# Shaping a nanobody against a DUF503 protein

A phenylalanine sits near the end of a helix, just before the chain turns through a loop and runs into a beta strand. This patch belongs to our target, a DUF503 domain-containing protein from a Syntrophomonadaceae bacterium. The binder is a 123-residue nanobody, and a script picks mutations to try on the best design so far, the baseline. Every structure here is a prediction, and every verdict on binding is computed from those structures, not measured.

Target sequence: MLILYGTIEIFMPYSNSLKAKRKIVNSLVDRLRKRVNLSISEVDYHDLWQRSLIGFAIVNSNQKELEKYVTYINDTLFNYFSDIEITAFDYDIISIENN

Starting nanobody: QVQLVETGGGLVQAGGSLRLSCVASGGSFSIQQMGWFRQAPGKERDFVAGIRWSGGSTYYQDSVKGRFTISRDNAKNTVYLQMNSLKPEDTAVYYCKAFGKYTDPSNPVFQVWGRGTLVTVSS

The two are predicted to dock like this:
């Protein structure tokens, strides 16, 4: 069993309230969920107007499929969210064996 | 394989100016975004400014807005940071960061840091 997990850190220069931030973060999360069956949520900086850390995880049996999801997430961030700064995109793929 | 090299750091008096450069090289790749971060002694590394390679949208930390300008030269895989009206609190090591994609399909995405360049602003 393979798990892709990671974080996306963003800076939102035009966000001027927690409400404005939630709208941006929800838009990013919702776009990723439409195309990928992943667990995803904001995991830190909940009280900051211009900063968010977003955590995600995907389970699969195929490493090449998880690598395609990494590329898809990356391209989504840089093609559809040009009004925010991606400050980090960190991930890893781990193997968990039950035998 | 992709390496970032920063230049242009140094000692400058308050109110002065510096121009930082960062060149990405090594192998076959395309850049999606580059930016500048800084780390003062005893502090975490903080975002300063960023630029999207496609379209050229720019982003600034509030504390540098109006004083710093980020720009790029796509042909040279180079990002610049023009720093004007420098203050002692701008003293830090400035790091370049890049996001991009290799043309080799086995490792399609990257993010890399430069080694940093020291900026010292004296009062």
């Amino acid at each position: 069993m393979l798990i892709l997990y990671g974080t996306i850190e963003i800076f939102m220069p035009y966000s001027n309230s927690l409400k404005a931030k939630r709208k941006i973060v929800n838009s990013l999360v919702d776009r990723l969920r439409k195309r990928v069956n992943l667990s995803i949520s904001e995991v830190d900086y909940h009280d900051l107007w211009q900063r968010s850390l977003i955590g995600f995880a995907i389970v699969n049996s195929n490493q090449k499929e998880l690598e395609k999801y990494v590329t898809y997430i990356n391209d989504t961030l840089f093609n559809y969210f040009s009004d925010i700064e991606i400050t980090a995109f960190d991930y890893d793929i781990i193997s968990i064996e039950n035998n | 394989q992709v390496q970032l090299v920063e230049t242009g750091g140094g000692l400058v008096q308050a109110g002065g100016s510096l121009r930082l450069s960062c060149v990405a090289s090594g192998g076959s790749f395309s850049i999606q975004q580059m930016g500048w971060f800084r780390q003062a002694p005893g502090k975490e590394r903080d975002f300063v400014a960023g630029i999207r390679w496609s379209g050229g949208s720019t982003y600034y930390q509030d504390s540098v807005k109006g004083r710093f300008t980020i720009s790029r030269d796509n042909a040279k895989n180079t990002v610049y940071l023009q720093m004007n009206s420098l203050k002692p609190e701008d003293t830090a090591v400035y790091y370049c960061k890049a996001f991009g994609k290799y043309t080799d399909p086995s490792n399609p995405v990257f993010q890399v840091w430069g080694r940093g360049t020291l900026v010292t602003v004296s009062s």

Numbering runs sequentially along each chain, without an antibody scheme. The target's phenylalanine is F78, its helix also carries N74 and D75, and the neighboring strand runs from E85 to Y91. The nanobody meets this surface with all three CDR loops and part of its framework. All mutations are in the nanobody.

## F99Y

F99, in CDR3, rests against the target's F78, I86, T87 and A88. Making it tyrosine decreases predicted affinity.

Y99 hydrogen-bonds to the target's N74 and touches I86 and F89, but leaves F78, T87 and A88. The added hydroxyl probably suits this largely nonpolar spot poorly. The starting design remains the baseline.

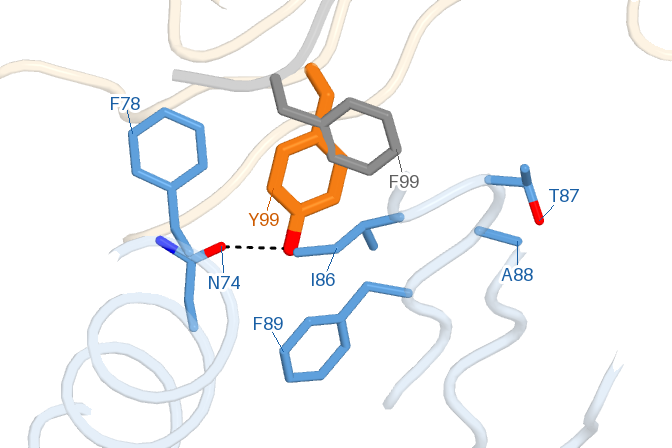
F99Y, with the old side chain in gray, the new one in orange, and target residues including N74, F78 and I86 in blue. The close-ups each come from a single predicted structure, whose polar contacts are dashed; a bond that most other predictions lack is treated as absent in the text.

## G50Y/R52T

In CDR2, G50 only grazes the target's E85. R52 lies against the target's F78 and hydrogen-bonds to the backbone of F78, F81 and I84. With both replaced, predicted affinity decreases sharply, and the pair is dropped.

The complex cannot be modelled reliably. Tyrosine may not fit where glycine was, and threonine is probably too short to reach that backbone, but either could be responsible.

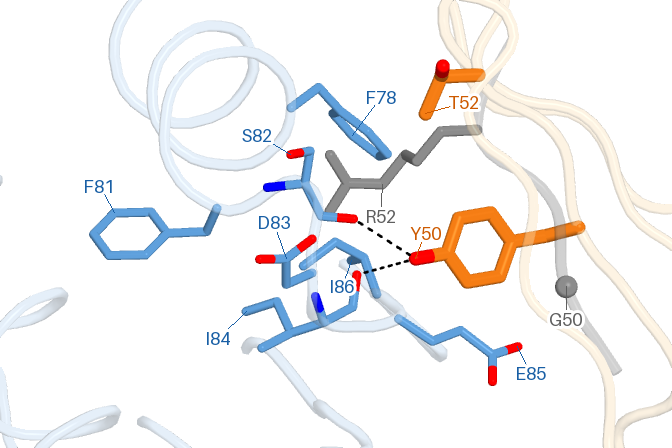
G50Y/R52T beside target residues F78, F81, I84 and E85.

## I51P/K97R

The nanobody's I51, in CDR2, brushes the target's E85, while K97, in CDR3, hydrogen-bonds to the backbone of the target's T87. A large decrease in predicted affinity follows this double mutation, so the baseline stands.

Again, no trustworthy binding mode emerges. Proline could distort the nanobody's backbone, or arginine could crowd the target's strand. This design cannot separate the two.

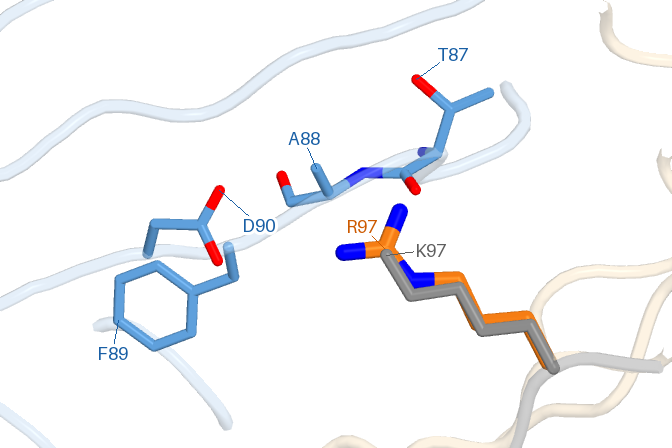
K97R near target residues T87, A88 and F89, with the variant laid onto the earlier design's pose.

## Q33R

Q33, in CDR1, touches the target's F78 and hydrogen-bonds to E85 and the backbone of I86. Arginine here decreases predicted affinity steeply and is discarded.

The nanobody's placement becomes uncertain. A positive charge looks attractive beside a glutamate, but glutamine's shorter amide, which both donates and accepts hydrogen bonds, probably fits the space better.

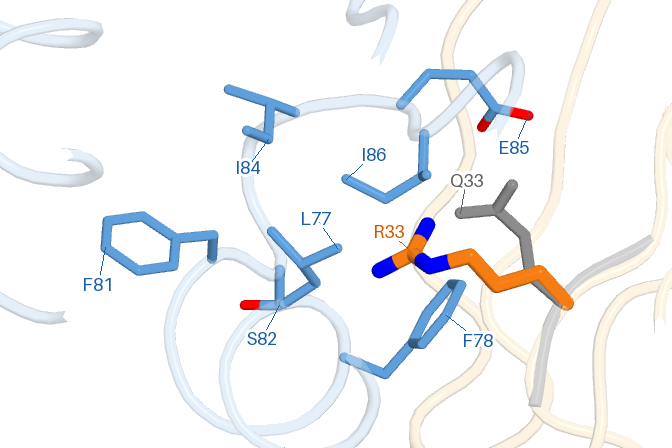
Q33R near target residues F78, E85 and I86, with the variant laid onto the earlier design's pose.

## I51L

This design swaps the nanobody's I51, with its faint contact to the target's E85, for leucine. Predicted affinity holds about steady.

L51 is just as peripheral, which likely explains the indifference. The baseline keeps isoleucine.

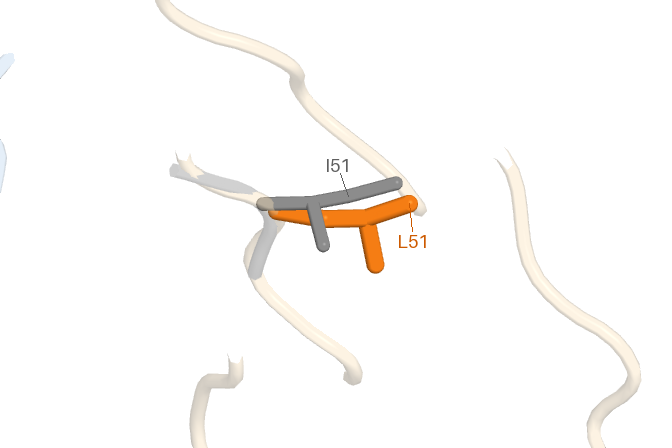
I51L, with no target residue close enough to be drawn.

## G35S

G35, in CDR1, has no side chain and no consistent contact with the target. With serine in its place, predicted affinity increases, making this the new baseline.

S35 hydrogen-bonds to the target's E85. A small hydroxyl seems able to give the carboxylate another partner without crowding it. The gain comes even though the nanobody's V109 loses touch with the target's Y91, and its Q111 loses a hydrogen bond to D90.

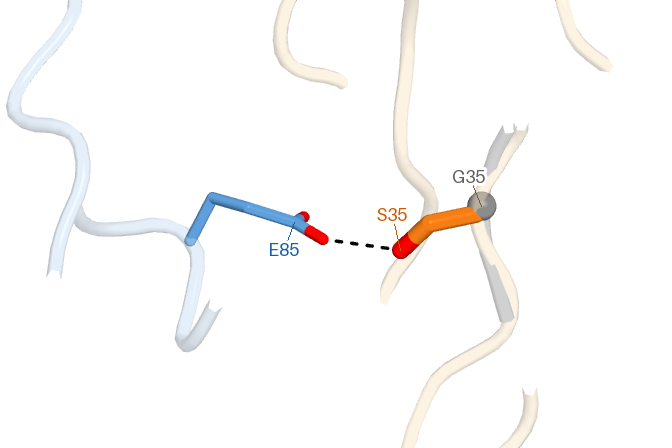
G35S beside the target's E85.

## S35R

Next, arginine replaces S35 and its hydrogen bond to the target's E85. Predicted affinity decreases dramatically, so serine stays.

The prediction settles on no dependable arrangement. A salt bridge needs room as well as opposite charges, and this position probably has too little.

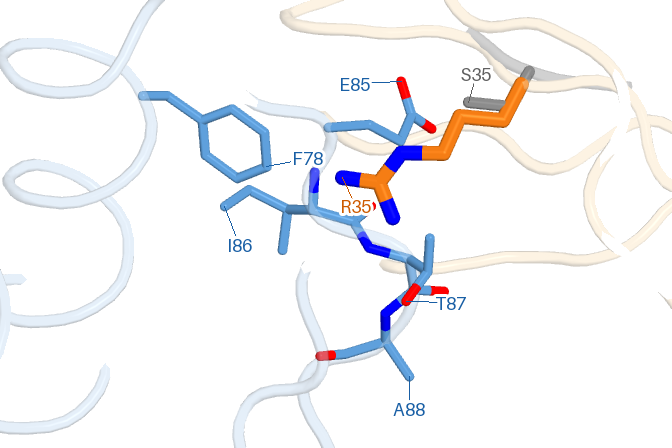
S35R near target residues E85, I86 and T87, with the variant laid onto the earlier design's pose.

## I51N

The nanobody's I51, still only skimming the target's E85, becomes a polar asparagine. There is little change in predicted affinity, and none to the baseline.

N51 makes no lasting target contact. Since leucine is also tolerated, this side chain appears to matter little to the interface.

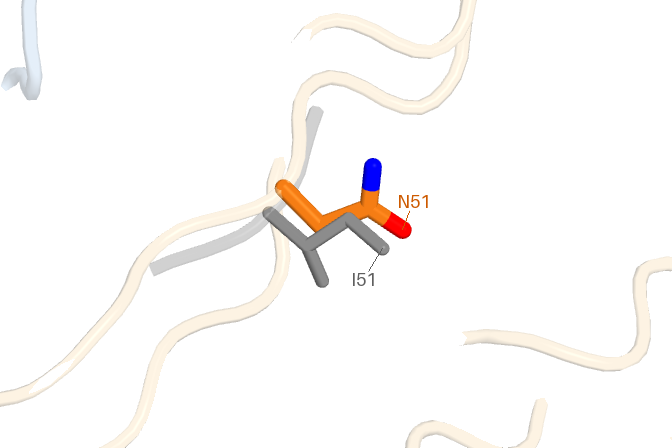
I51N, with no target residue near enough to appear.

## V109P

V109, in CDR3, leans against N74 on the target's helix. Proline increases predicted affinity and joins G35S in the baseline.

P109 touches the same residue. Farther away, the nanobody's Y59 gains contact with the target's Y14 and a hydrogen bond to E85, while losing its bond to the S82 backbone. The nanobody's F47 also leaves the target's T87. Proline may steady CDR3 in a useful shape, though the local contacts do not explain the gain.

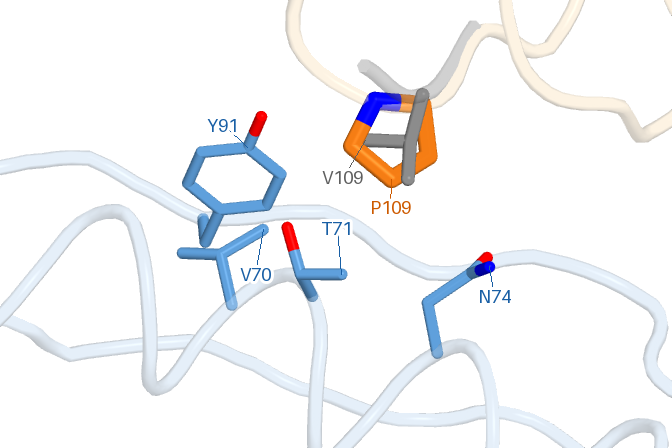
V109P among target residues V70, N74 and Y91.

## R52A/F99L

The nanobody's R52 now hydrogen-bonds to the target's backbone at F78, Y80, F81 and I84, and its F99 sits against F78, I86, T87 and A88. Shrinking both decreases predicted affinity severely, and neither mutation is kept.

A52 has no regular partner, and L99 makes only glancing contact with the target's F78, I86 and F89. The whole nanobody shifts: its Q32 and Q33 lose hydrogen bonds to the target's N74 and E85, and its F37 leaves T87. Weakening both holds around F78 probably lets it slip, though the share of each is unclear.

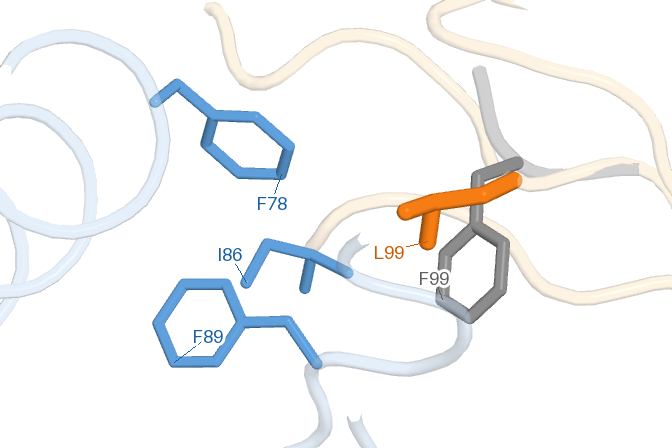
F99L near target residues F78, I86 and F89, with the old binder laid onto the new pose.

## I51M/Y59L

Both positions are in CDR2. I51 by now has no stable target contact, while Y59 covers the target's P13, Y14, I84 and E85 and hydrogen-bonds to E85. Together, the mutations increase predicted affinity, and both enter the baseline.

M51 stays off the target. L59 gives up the hydrogen bond but keeps those neighbors and adds D83, while the nanobody's R52 gains a bond to the backbone of the target's L77. Leucine may nestle well against these loops, but neither mutation is tested alone, so the credit belongs to the pair.

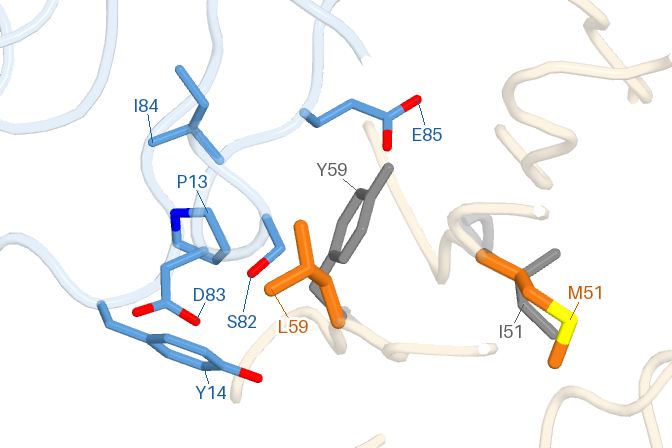
I51M/Y59L with target residues P13, Y14, D83, I84 and E85.

## F99Y

Tyrosine is tried on the updated baseline, where the nanobody's F99 still meets the target's F78, I86, T87 and A88. This time the decrease in predicted affinity is large, and phenylalanine stays.

Y99 keeps touching the target's F78 and I86 and hydrogen-bonds to the backbone of I86, T87 and A88. New hydrogen bonds are evidently no guarantee of a gain. Burying a hydroxyl means stripping away its water and making room for it, which may cost more than the bonds return.

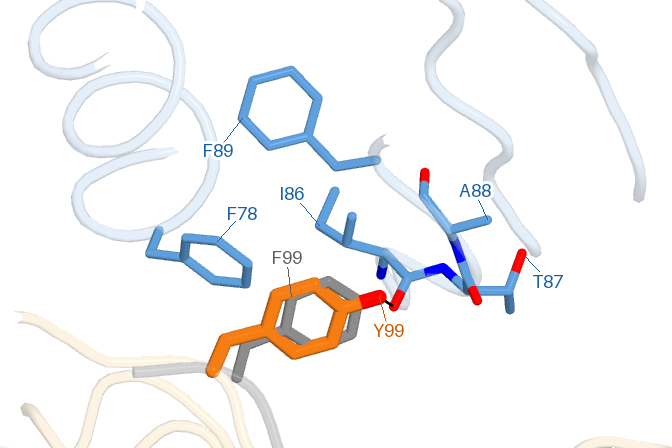
F99Y beside target residues F78, I86, T87 and A88.

## L59P

The nanobody's L59 spans the target's P13, Y14, D83, I84 and E85. Predicted affinity decreases when it becomes proline, so leucine is retained.

P59 reaches only P13, and a new hydrogen bond from the nanobody's S57 to the target's S82 backbone does not make up the difference. Proline probably lacks the reach of leucine or tyrosine, and may also strain the nanobody's backbone.

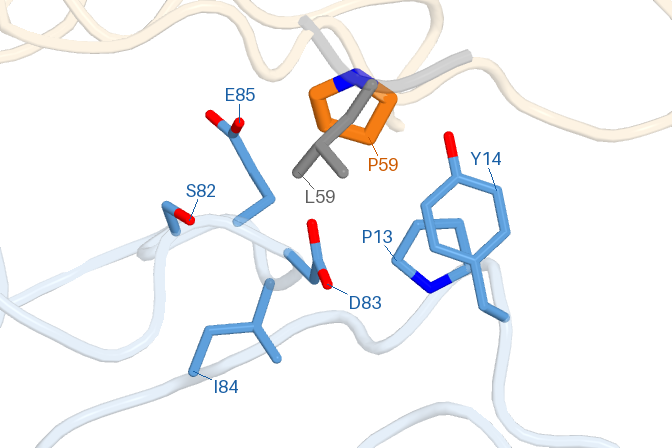
L59P near target residues P13, Y14, I84 and E85.

## F99G

Glycine removes the nanobody's F99 ring from between the target's F78 and the I86 to A88 stretch. The result is a steep decrease in predicted affinity, and the baseline is unchanged.

G99 holds no consistent contact. The nanobody's K97 picks up interactions with the target's I86 and T87, but its Q33 loses the bond to the I86 backbone, and its R52 loses those to L77 and Y80. The ring probably both fills a space and keeps its neighbors seated.

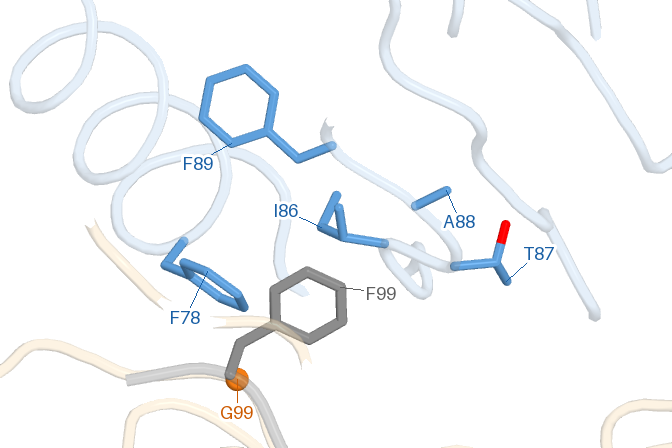
F99G beside target residues F78, I86, T87 and A88.

## F99L

Here leucine alone replaces the nanobody's F99 against the target's F78, I86, T87 and A88. Predicted affinity decreases heavily, and the mutation is set aside.

L99 reaches F78 and I86 but not T87 or A88, and the nanobody's R52 loses its bond to the target's Y80 backbone. Being hydrophobic seems insufficient without the breadth of a flat ring. This mutation could also account for much of the loss in R52A/F99L.

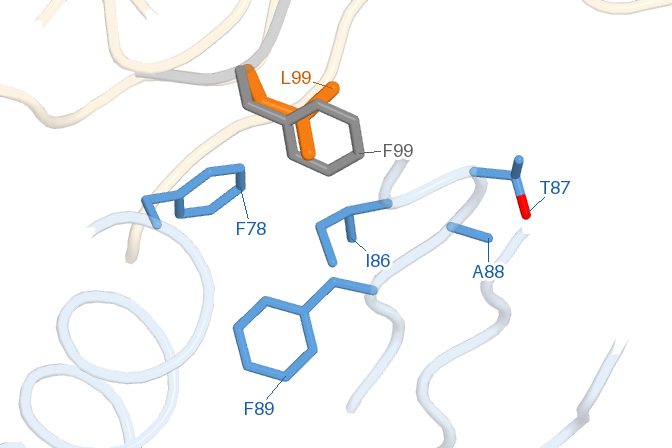
F99L with target residues F78, I86, T87 and A88.

## S35L

The nanobody's S35, hydrogen-bonded to the target's E85, becomes leucine. This brings a major decrease in predicted affinity, so the baseline keeps serine.

L35 presses against E85 but cannot hydrogen-bond to its carboxylate. The nanobody's Q33 loses its own bond to E85, its R52 loses the bond to Y80, and its E44 no longer forms a salt bridge with the target's R51. As with arginine, bulk is the likely problem, here compounded by a nonpolar group beside a charge.

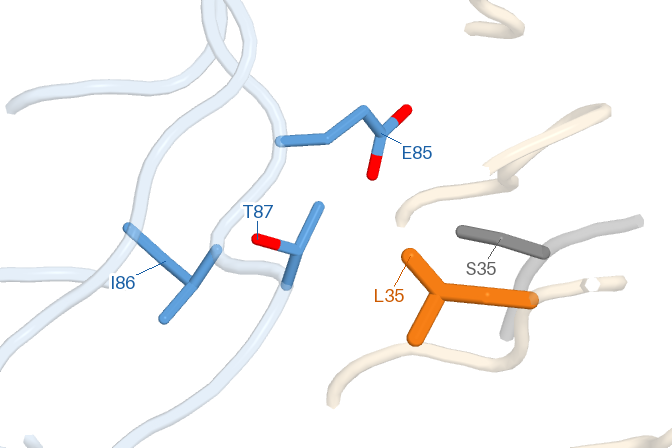
S35L near target residues E85, I86 and T87.

## R52K

The nanobody's R52 touches the target's F78 and S82 and hydrogen-bonds to the backbone of L77, F78, Y80, F81 and I84. With lysine, predicted affinity is essentially unchanged, and arginine stays in the baseline.

K52 retains only the S82 contact and the bond to I84, so the contacts do not explain the tie. Perhaps a long, positive side chain near the helix end, where backbone carbonyls are exposed, matters more than the individual bonds.

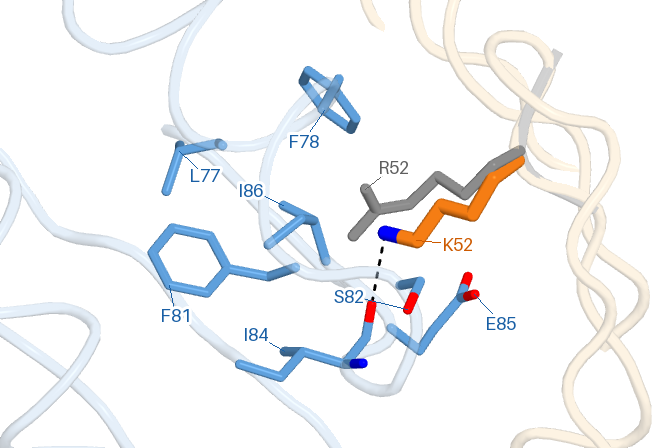
R52K among target residues L77, F78, F81, S82 and I84.

## G35S/I51M/Y59L/V109P

The best design carries these four mutations. Its predicted affinity is far higher than the starting nanobody's, and its interface is modelled with confidence.

Final nanobody: QVQLVETGGGLVQAGGSLRLSCVASGGSFSIQQMSWFRQAPGKERDFVAGMRWSGGSTLYQDSVKGRFTISRDNAKNTVYLQMNSLKPEDTAVYYCKAFGKYTDPSNPPFQVWGRGTLVTVSS

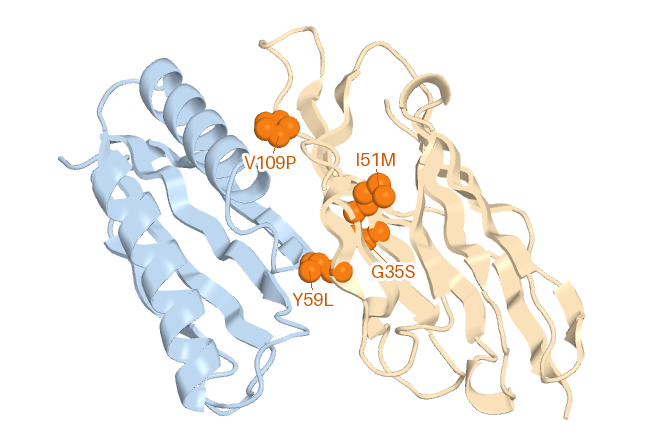
The final complex, with the target in pale blue, the binder in pale orange, and the side chains that differ from the start as orange spheres.

## What this target wants

The predictions favor a binder that surrounds the target's F78 and follows the strand beside it. Nanobody position 99 does best with phenylalanine, which bridges F78 and I86 to A88. Tyrosine, leucine and glycine all lower predicted affinity there. Position 52 works with arginine or lysine facing the target's backbone near the helix end. Shorter residues there appear only in double mutants, both of which fare poorly.

Around the target's E85, the predictions favor compact, neutral hydrogen-bonding groups: glutamine at nanobody position 33 and serine at 35. Avoid arginine at either position, despite its charge, and leucine at 35.

Toward the edges, proline is favored at nanobody position 109, against the target's N74. Position 59 appears to need enough reach to cover the target's P13, Y14 and I84, which leucine and tyrosine have and proline lacks. Position 51 contributes little directly and tolerates leucine or asparagine.

The final model also keeps salt bridges from the nanobody's E44 and K101 to the target's R51 and D75, and backbone hydrogen bonds from its K97 and Q111 to the target's T87 and F89. None is tested in isolation, so preserving them is the cautious choice.